Redesigning a nanobody against an HTH hxlR-type domain-containing protein

The nanobody covers a surface of its target, an HTH hxlR-type domain-containing protein, where helices lie beside a pair of strands and the loop joining them. Every structure and effect here is computed: a prediction of the interface, rather than an experiment, decides how each variant fares.

Target sequence: MDCQEPCPRYERAMGILGKKWTCIMLRCLMEQPRRFSDISSYVSGLSDRLLSQRLQELEEAGIVERQVYAQRPVVVEYSLTEKGQALRQVVSAIQVWADDWESMDVSPLTAQAATA

Starting binder sequence: EVKLVESGGGLVQPGGSLRLSCAASGRISSIIVTGWYRQTPGKQRDLVAGITNTGRIEYGDSVKGRFTISRDNTKNTVYLQMNSLKPEDTAVYYCAAYKLKGYSDVITEYWGQGTQVTVSS

Here is the predicted structure of the unmutated complex.
């Protein structure tokens, strides 16, 4: 479809995917279902409060689902729905573009200055 | 707070049947698992059967095919139908409910007082 005017579907998608941490969280979940603490550890700098908010938003959008296992102890995991798995191509395209166009800081002096 | 009341235990012959009930009351809206666990003296509580808020059902290996868990949401009650009972099923059976705080790893456990099931012989 040729969108020469505002596209409400695209705008709704960007309202979800354009939030900080969202695509990084999706990348984490693409590999396997994850516990809350696993996601928290993978996405450094993401607070638990914000992680909870993002998971709620993604579940409400039908992208993430909560899976509960009645074990002892009870296990709760987050995984991508079919709709969420369809975003794999989007997440992968971001990575490809980043690999091609975003420089890694390969200078040890720049890295040392940031920590000094 | 969640309150759980078990009923239906008792003494039964091997091969017999019992039906346990667990009625939940209080703030039950965030319960993610309700289930049955059993304990023999000196041992930990083992999963017998659990049902999740989405309807997923899990059974302990030793009861598969003999026990059936079901839920009546209008009565907030979970049932355990126990068929083909064996002496090894003798235990105190506890109803448990698990609440999850939002989107987190924080789980609160609620337990009933337990009901004795004794399979004679």
């Amino acid at each position: 479809m040729d969108c020469q005017e505002p596209c409400p579907r695209y705008e709704r998608a960007m309202g979800i995917l354009g939030k900080k941490w969202t695509c990084i969280m999706l990348r984490c979940l693409m590999e396997q279902p994850r516990r809350f603490s696993d996601i928290s550890s993978y996405v450094s700098g993401l607070s638990d409060r914000l992680l909870s908010q993002r998971l709620q938003e993604l579940e409400e959008a039908g992208i993430v689902e909560r899976q509960v296992y009645a074990q002892r102890p009870v296990v709760v995991e987050y995984s991508l729905t079919e709709k969420g798995q369809a975003l794999r191509q989007v997440v992968s395209a971001i990575q490809v573009w980043a690999d091609d166009w975003e420089s890694m800081d390969v200078s040890p002096l720049t890295a040392q200055a940031a920590t000094a | 707070e969640v309150k759980l009341v078990e009923s239906g235990g008792g003494l039964v012959q091997p091969g017999g049947s019992l039906r346990l009930s667990c009625a939940a009351s209080g703030r039950i809206s965030s319960i993610i698992v309700t289930g049955w666990y059993r304990q023999t003296p000196g041992k930990q509580r083992d999963l017998v059967a659990g049902i999740t808020n989405t309807g997923r059902i899990e059974y302990g290996d030793s009861v598969k095919g003999r026990f059936t868990i079901s839920r009546d949401n209008t009565k907030n009650t979970v049932y355990l139908q126990m068929n083909s009972l064996k002496p090894e099923d003798t235990a105190v059976y506890y109803c448990a409910a698990y609440k999850l705080k939002g989107y987190s790893d924080v789980i609160t456990e609620y337990w009933g007082q337990g009901t004795q099931v004794t399979v004679s012989s």

Numbering runs sequentially along each chain, without an antibody scheme. All changes are in the binder, and each variant is built on and compared with the current lead, initially the starting design.

1. What happens with Y to D at both positions 98 and 103, in CDR3? Y98 rests on target V74, while Y103 lies against target S52, L55, Q56, E59, R66 and Y78, hydrogen bonding to E59 and, through its backbone, S52. The pair is predicted to weaken binding. No reliable pose emerges, but small, charged aspartates probably cannot replace the rings' packing.

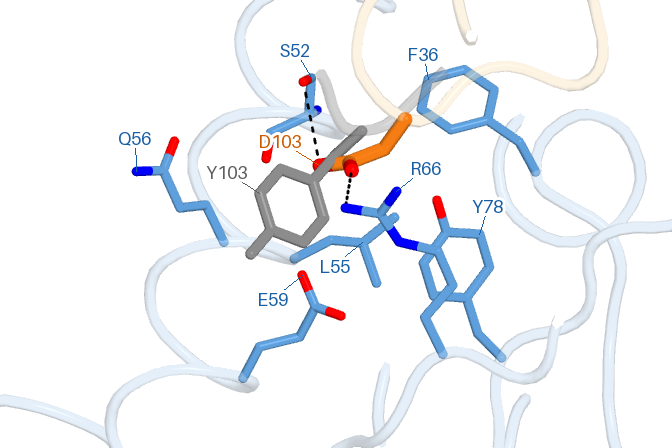
Y to D at position 103, with the old side chain gray, the new one orange, and target residues including L55, Q56 and E59 blue. In every panel, a dashed line is a polar contact in that particular model; a bond that most other predictions lack is treated as absent in the text.

2. How about I to F at position 32 in CDR1, with E to I at position 58 in CDR2? I32 touches target V68; E58 meets target Y69 and A70 and hydrogen bonds to the A70 backbone. Predicted affinity is lower. The binder's placement is uncertain, though the ring may fit poorly and isoleucine's side chain cannot hydrogen bond.

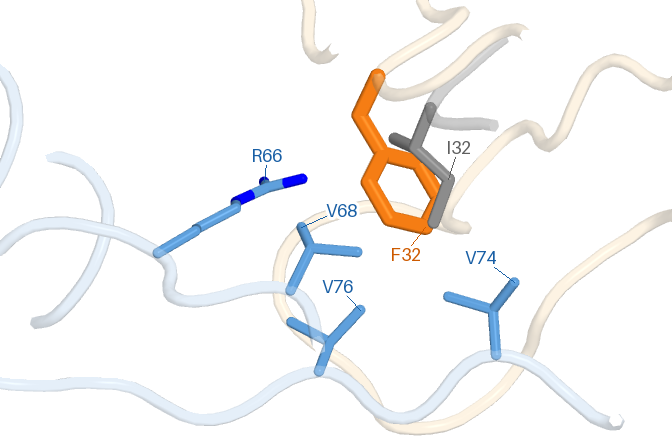
I to F at position 32, with target R66, V68, V74 and V76.

3. What follows from I to K at position 32 and I to M at position 107 in CDR3? These isoleucines sit against target V68 and V74, respectively. The changes are predicted to destabilize the complex. Without a dependable pose, one can only suggest that flexible side chains, one of them charged, suit these valines less well.

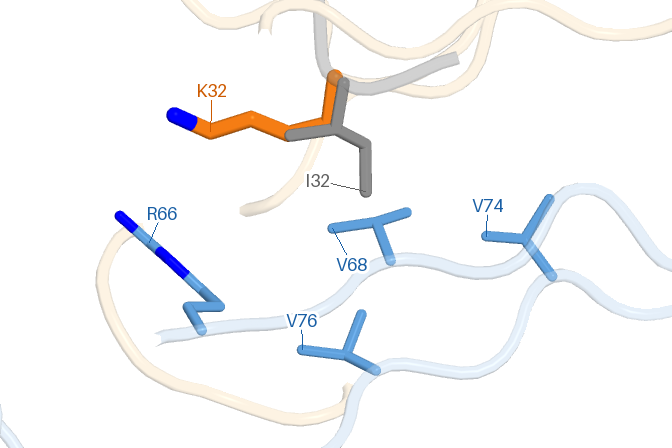
I to K at position 32, with target R66, V68, V74 and V76.

4. What do N to D at position 53 in CDR2 and S to T at position 104 in CDR3 do? N53 only grazes target V68, as S104 does target F36 and Y78. Together they are predicted to strengthen binding, and this variant becomes the current lead. D53 forms a salt bridge with target R66, while T104 packs against F36 and makes a backbone hydrogen bond to Y78. Binder Y37, L47 and R56 gain contacts along the target strand and loop, although Y103 stops packing against R66. The added charge and methyl group may both contribute.

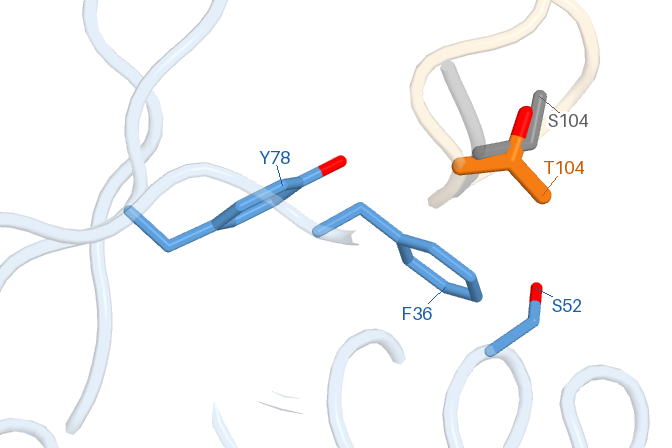
S to T at position 104, with target F36, S52 and Y78.

5. How does the design respond to I to V at position 32 and E to Y at position 58? I32 contacts target V68, and E58 lies on target Y69 and A70, bonding to the latter's backbone. Predicted affinity is much lower. V32 still reaches V68, and Y58 keeps the packing but bonds to the V68 backbone instead. Binder Y37, L47 and R56 lose their recent gains, suggesting a shifted fit along the strand.

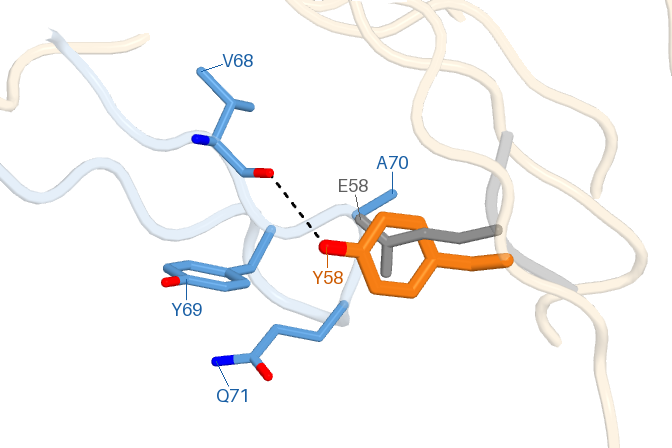
E to Y at position 58, with target V68, Y69, A70 and Q71.

6. What if D to N at position 53 accompanies K to E at position 99 in CDR3? D53 pairs with target R66, whereas K99 has no lasting partner on the target. This is predicted to diminish binding sharply. Neither new residue holds a contact, and binder Y37 and L47 lose their links to target A70 and Q71. The missing salt bridge is a plausible cause, but the charge reversal may matter too.

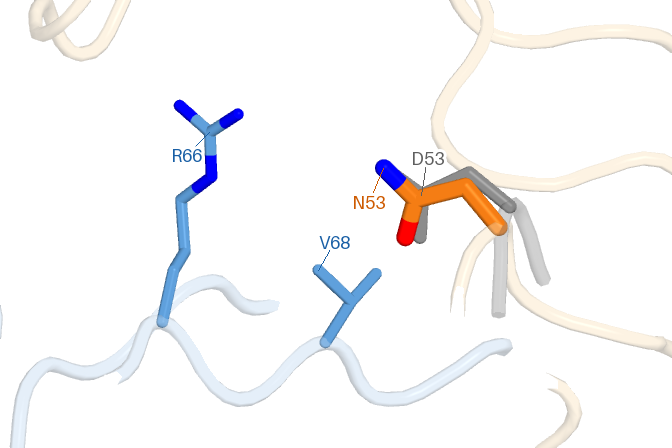
D to N at position 53, with target R66 and V68.

7. Where do Y to F at position 103 and T to S at position 104 take the design? Y103 lies along a target helix, bonding to E59, and T104 engages target F36 and Y78. The variant is predicted to weaken binding. F103 keeps the helix packing without the E59 bond, and S104 only brushes the target. Removing the hydroxyl, the methyl or both probably loosens this patch.

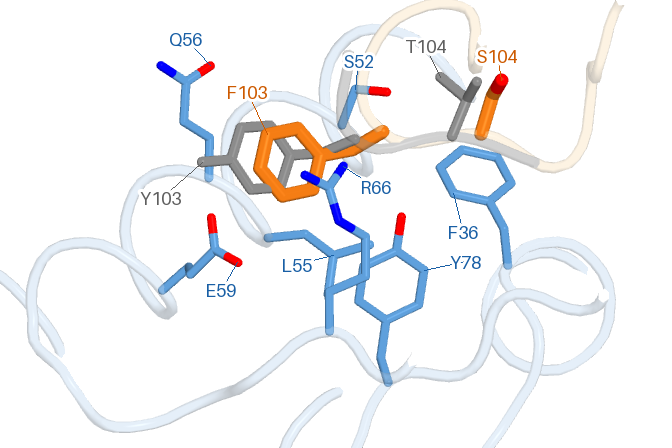
Y to F at position 103 and T to S at position 104, with target residues including F36, E59 and Y78.

8. What comes of G to Y at position 102 and D to M at position 105, both in CDR3? The G102 backbone bonds to target R66; D105 touches target F36 and bonds to the S37 backbone. Predicted affinity falls. Y102 skims target S52, M105 packs against F36 and Y78, and both hydrogen bonds disappear. Binder L100 also leaves target R66 and V76, so the added bulk may reshape the loop.

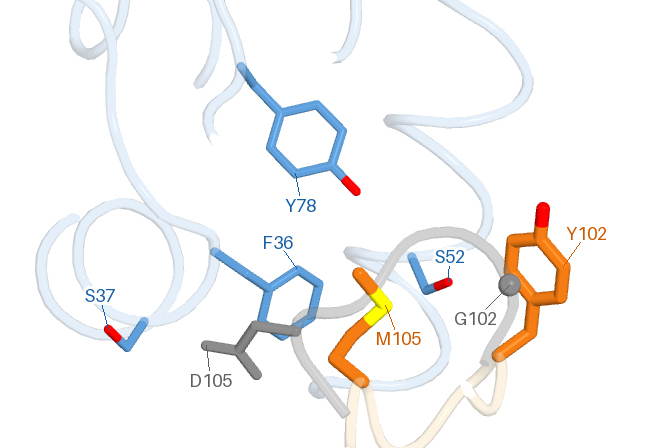
G to Y at position 102 and D to M at position 105, with target F36, S37, S52 and Y78.

9. How do I to L at position 32 and Y to T at position 103 fare? I32 leans on target V68, and Y103 spans target S52, L55, Q56 and E59. They are predicted to destabilize the complex greatly. L32 makes only glancing contacts, T103 hardly reaches target F36 and D48, and binder V33 moves from target A70 and V74 to V68. Threonine seems too short to fill the ring's place.

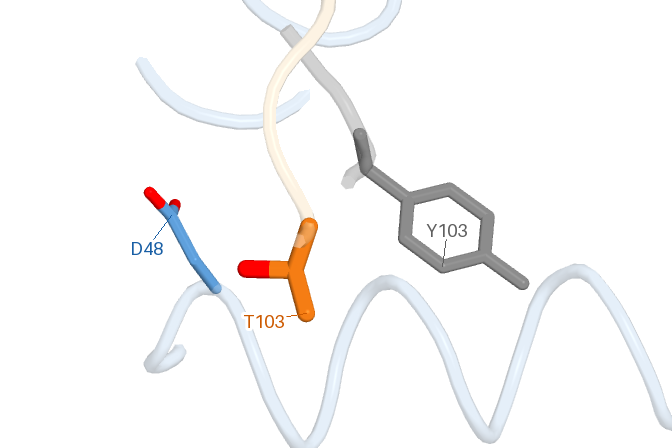
Y to T at position 103, with the old binder overlaid on the new pose and target D48 drawn.

10. What about I to M at position 32 with R to K at position 56 in CDR2? I32 packs against target V68, while R56 bonds to that residue's backbone and rests on target Y69. Predicted affinity drops steeply. Both replacements touch the strand only lightly, and binder D53 loses its bridge to target R66, although Y103 gains contacts. Shape apparently matters here even when charge and hydrophobicity are preserved.

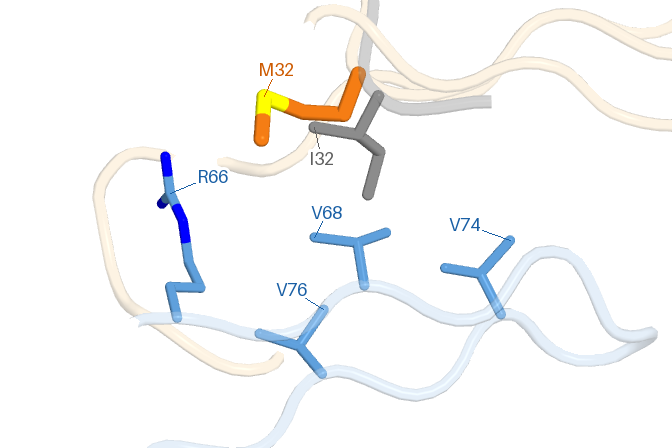
I to M at position 32, with target R66, V68, V74 and V76.

11. What results from Y to N at position 103 and D to L at position 105? Y103 covers the target helix from S52 to E59, and D105 holds target F36 and S37. Binding is predicted to weaken substantially. No trustworthy pose is available, but asparagine lacks the ring's surface and leucine lacks aspartate's hydrogen bond acceptors, either of which could be costly.

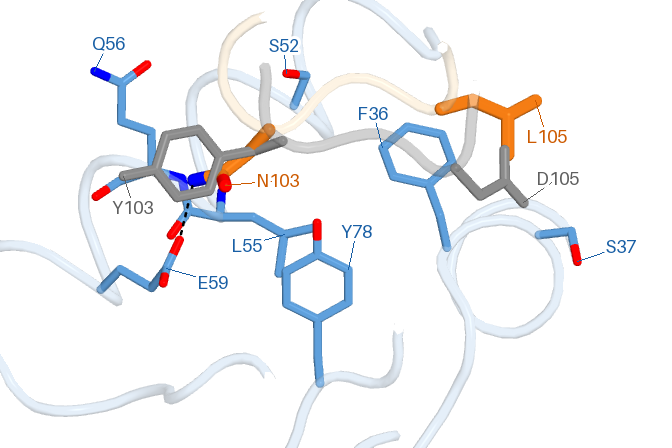
Y to N at position 103 and D to L at position 105, with target residues including F36, S37, S52 and E59.

12. How does E to V at position 58 combine with Y to H at position 103? E58 contacts target Y69 and A70, bonding to the A70 backbone, while Y103 packs along the helix and bonds to target E59. The combination is predicted to diminish binding. H103 retains the E59 bond, but V58 merely touches A70, and binder Y37 and L47 let go of target A70 and Q71. These losses point tentatively to position 58.

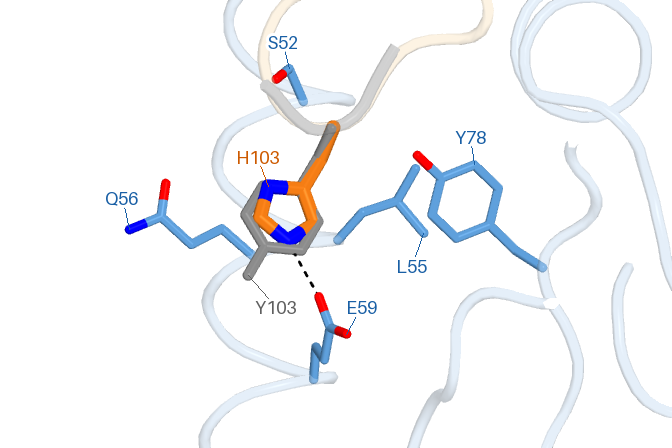
Y to H at position 103, with target S52, L55, Q56, E59 and Y78.

13. What is the effect of D to F at position 105 and E to Q at position 109 in CDR3? D105 meets target F36 and the S37 backbone, and E109 forms a salt bridge with target R72. Predicted affinity is far lower. The pose is too uncertain to read, though removing both carboxylates probably sacrifices polar anchors at separate sites.

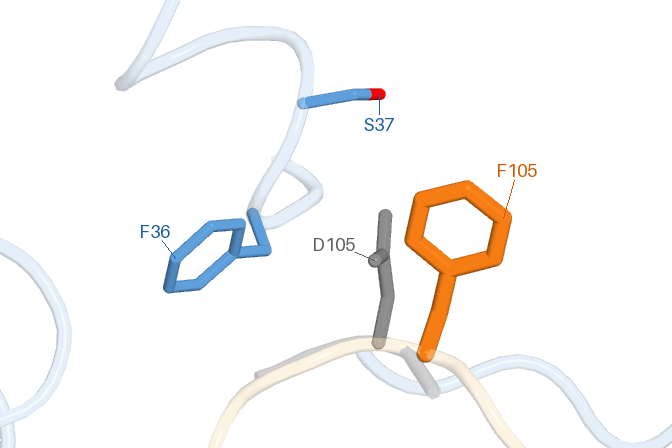
D to F at position 105, with target F36 and S37.

14. What if Y to F at position 98 joins Y to H at position 103? Y98 sits on target V74, and Y103 bonds to target S52 and E59 while packing along their helix. This pair is predicted to boost binding and is carried into the current lead. F98 stays on V74 and H103 keeps both bonds, while packing against E59 and binder V33's contact with V74 lapse. The contacts do not explain the gain, but histidine's acceptance here supports suspecting V58 in variant 12.

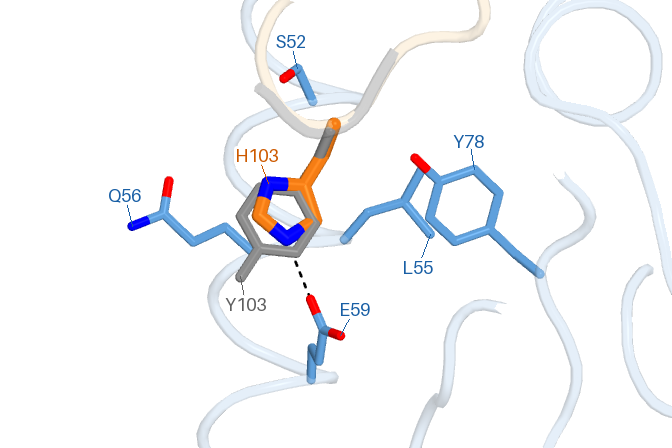
Y to H at position 103, with target S52, L55, Q56, E59 and Y78.

15. How do V to L at position 33 in CDR1 and I to L at position 107 play out? V33 now touches only target A70, and I107 target V74. They are predicted to stabilize the complex, and both enter the current lead. L33 reaches target V68, A70 and V74, and L107 covers V74 and V76. Binder H103 and D105 also gain hydrogen bonds. The leucines probably fill the hydrophobic face of the strands more completely.

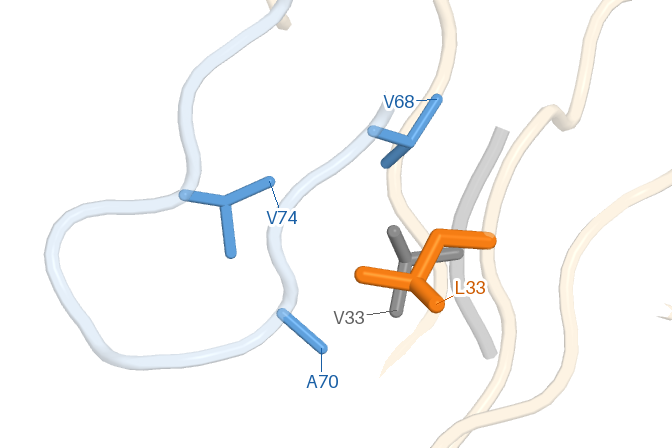
V to L at position 33, with target V68, A70 and V74.

16. What happens with I to E at position 32 and L to W at position 33? I32 lies against target R66 and V68, and L33 against target V68, A70 and V74. The changes are predicted to weaken binding severely. E32 forms a salt bridge with R66 as binder D53 loses its own, W33 misses V74, and binder T52 and W111 lose their packing. The acid seems merely to trade one bridge for another, while tryptophan may be too bulky.

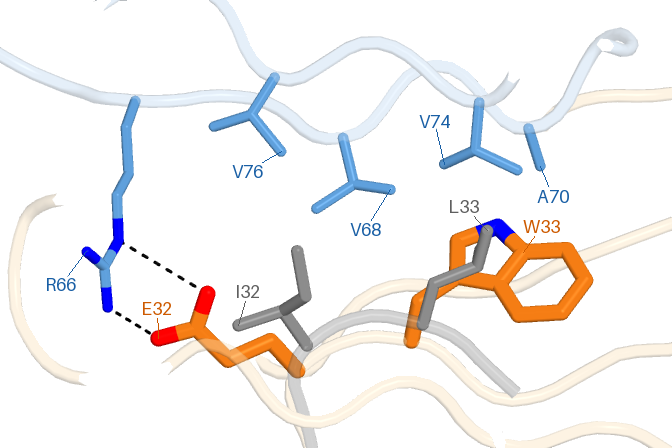
I to E at position 32 and L to W at position 33, with target R66, V68, A70, V74 and V76.

Variant 15 is the best design overall, with a confidently modelled interface and much higher predicted affinity than the start. It carries L33, D53, F98, H103, T104 and L107.

Final binder sequence: EVKLVESGGGLVQPGGSLRLSCAASGRISSIILTGWYRQTPGKQRDLVAGITDTGRIEYGDSVKGRFTISRDNTKNTVYLQMNSLKPEDTAVYYCAAFKLKGHTDVLTEYWGQGTQVTVSS

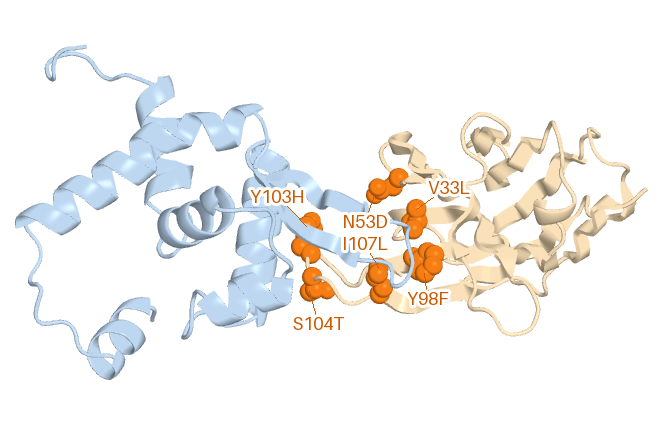
The whole final complex, with the target pale blue, the binder pale orange, and side chains that differ from the start as orange spheres.

Because the changes come in pairs, each position's role remains an inference. Over target V68, A70, V74 and V76, the predictions favor closely fitting hydrophobic side chains: binder I32, L33, F98, L100 and L107. Around that patch they favor acids, with D53 and E109 facing target R66 and R72, and E58 and D105 bonding to the target backbone at A70 and at F36 and S37. Binder R56 adds a bond to the target V68 backbone. On the helical side, they favor threonine at 104 against target F36, and a ring at 103, histidine or tyrosine, that can hydrogen bond to target E59. They disfavor variants that replace I32, remove those acids, put a small side chain at 103, or bring a bulky aromatic to position 33 or 102.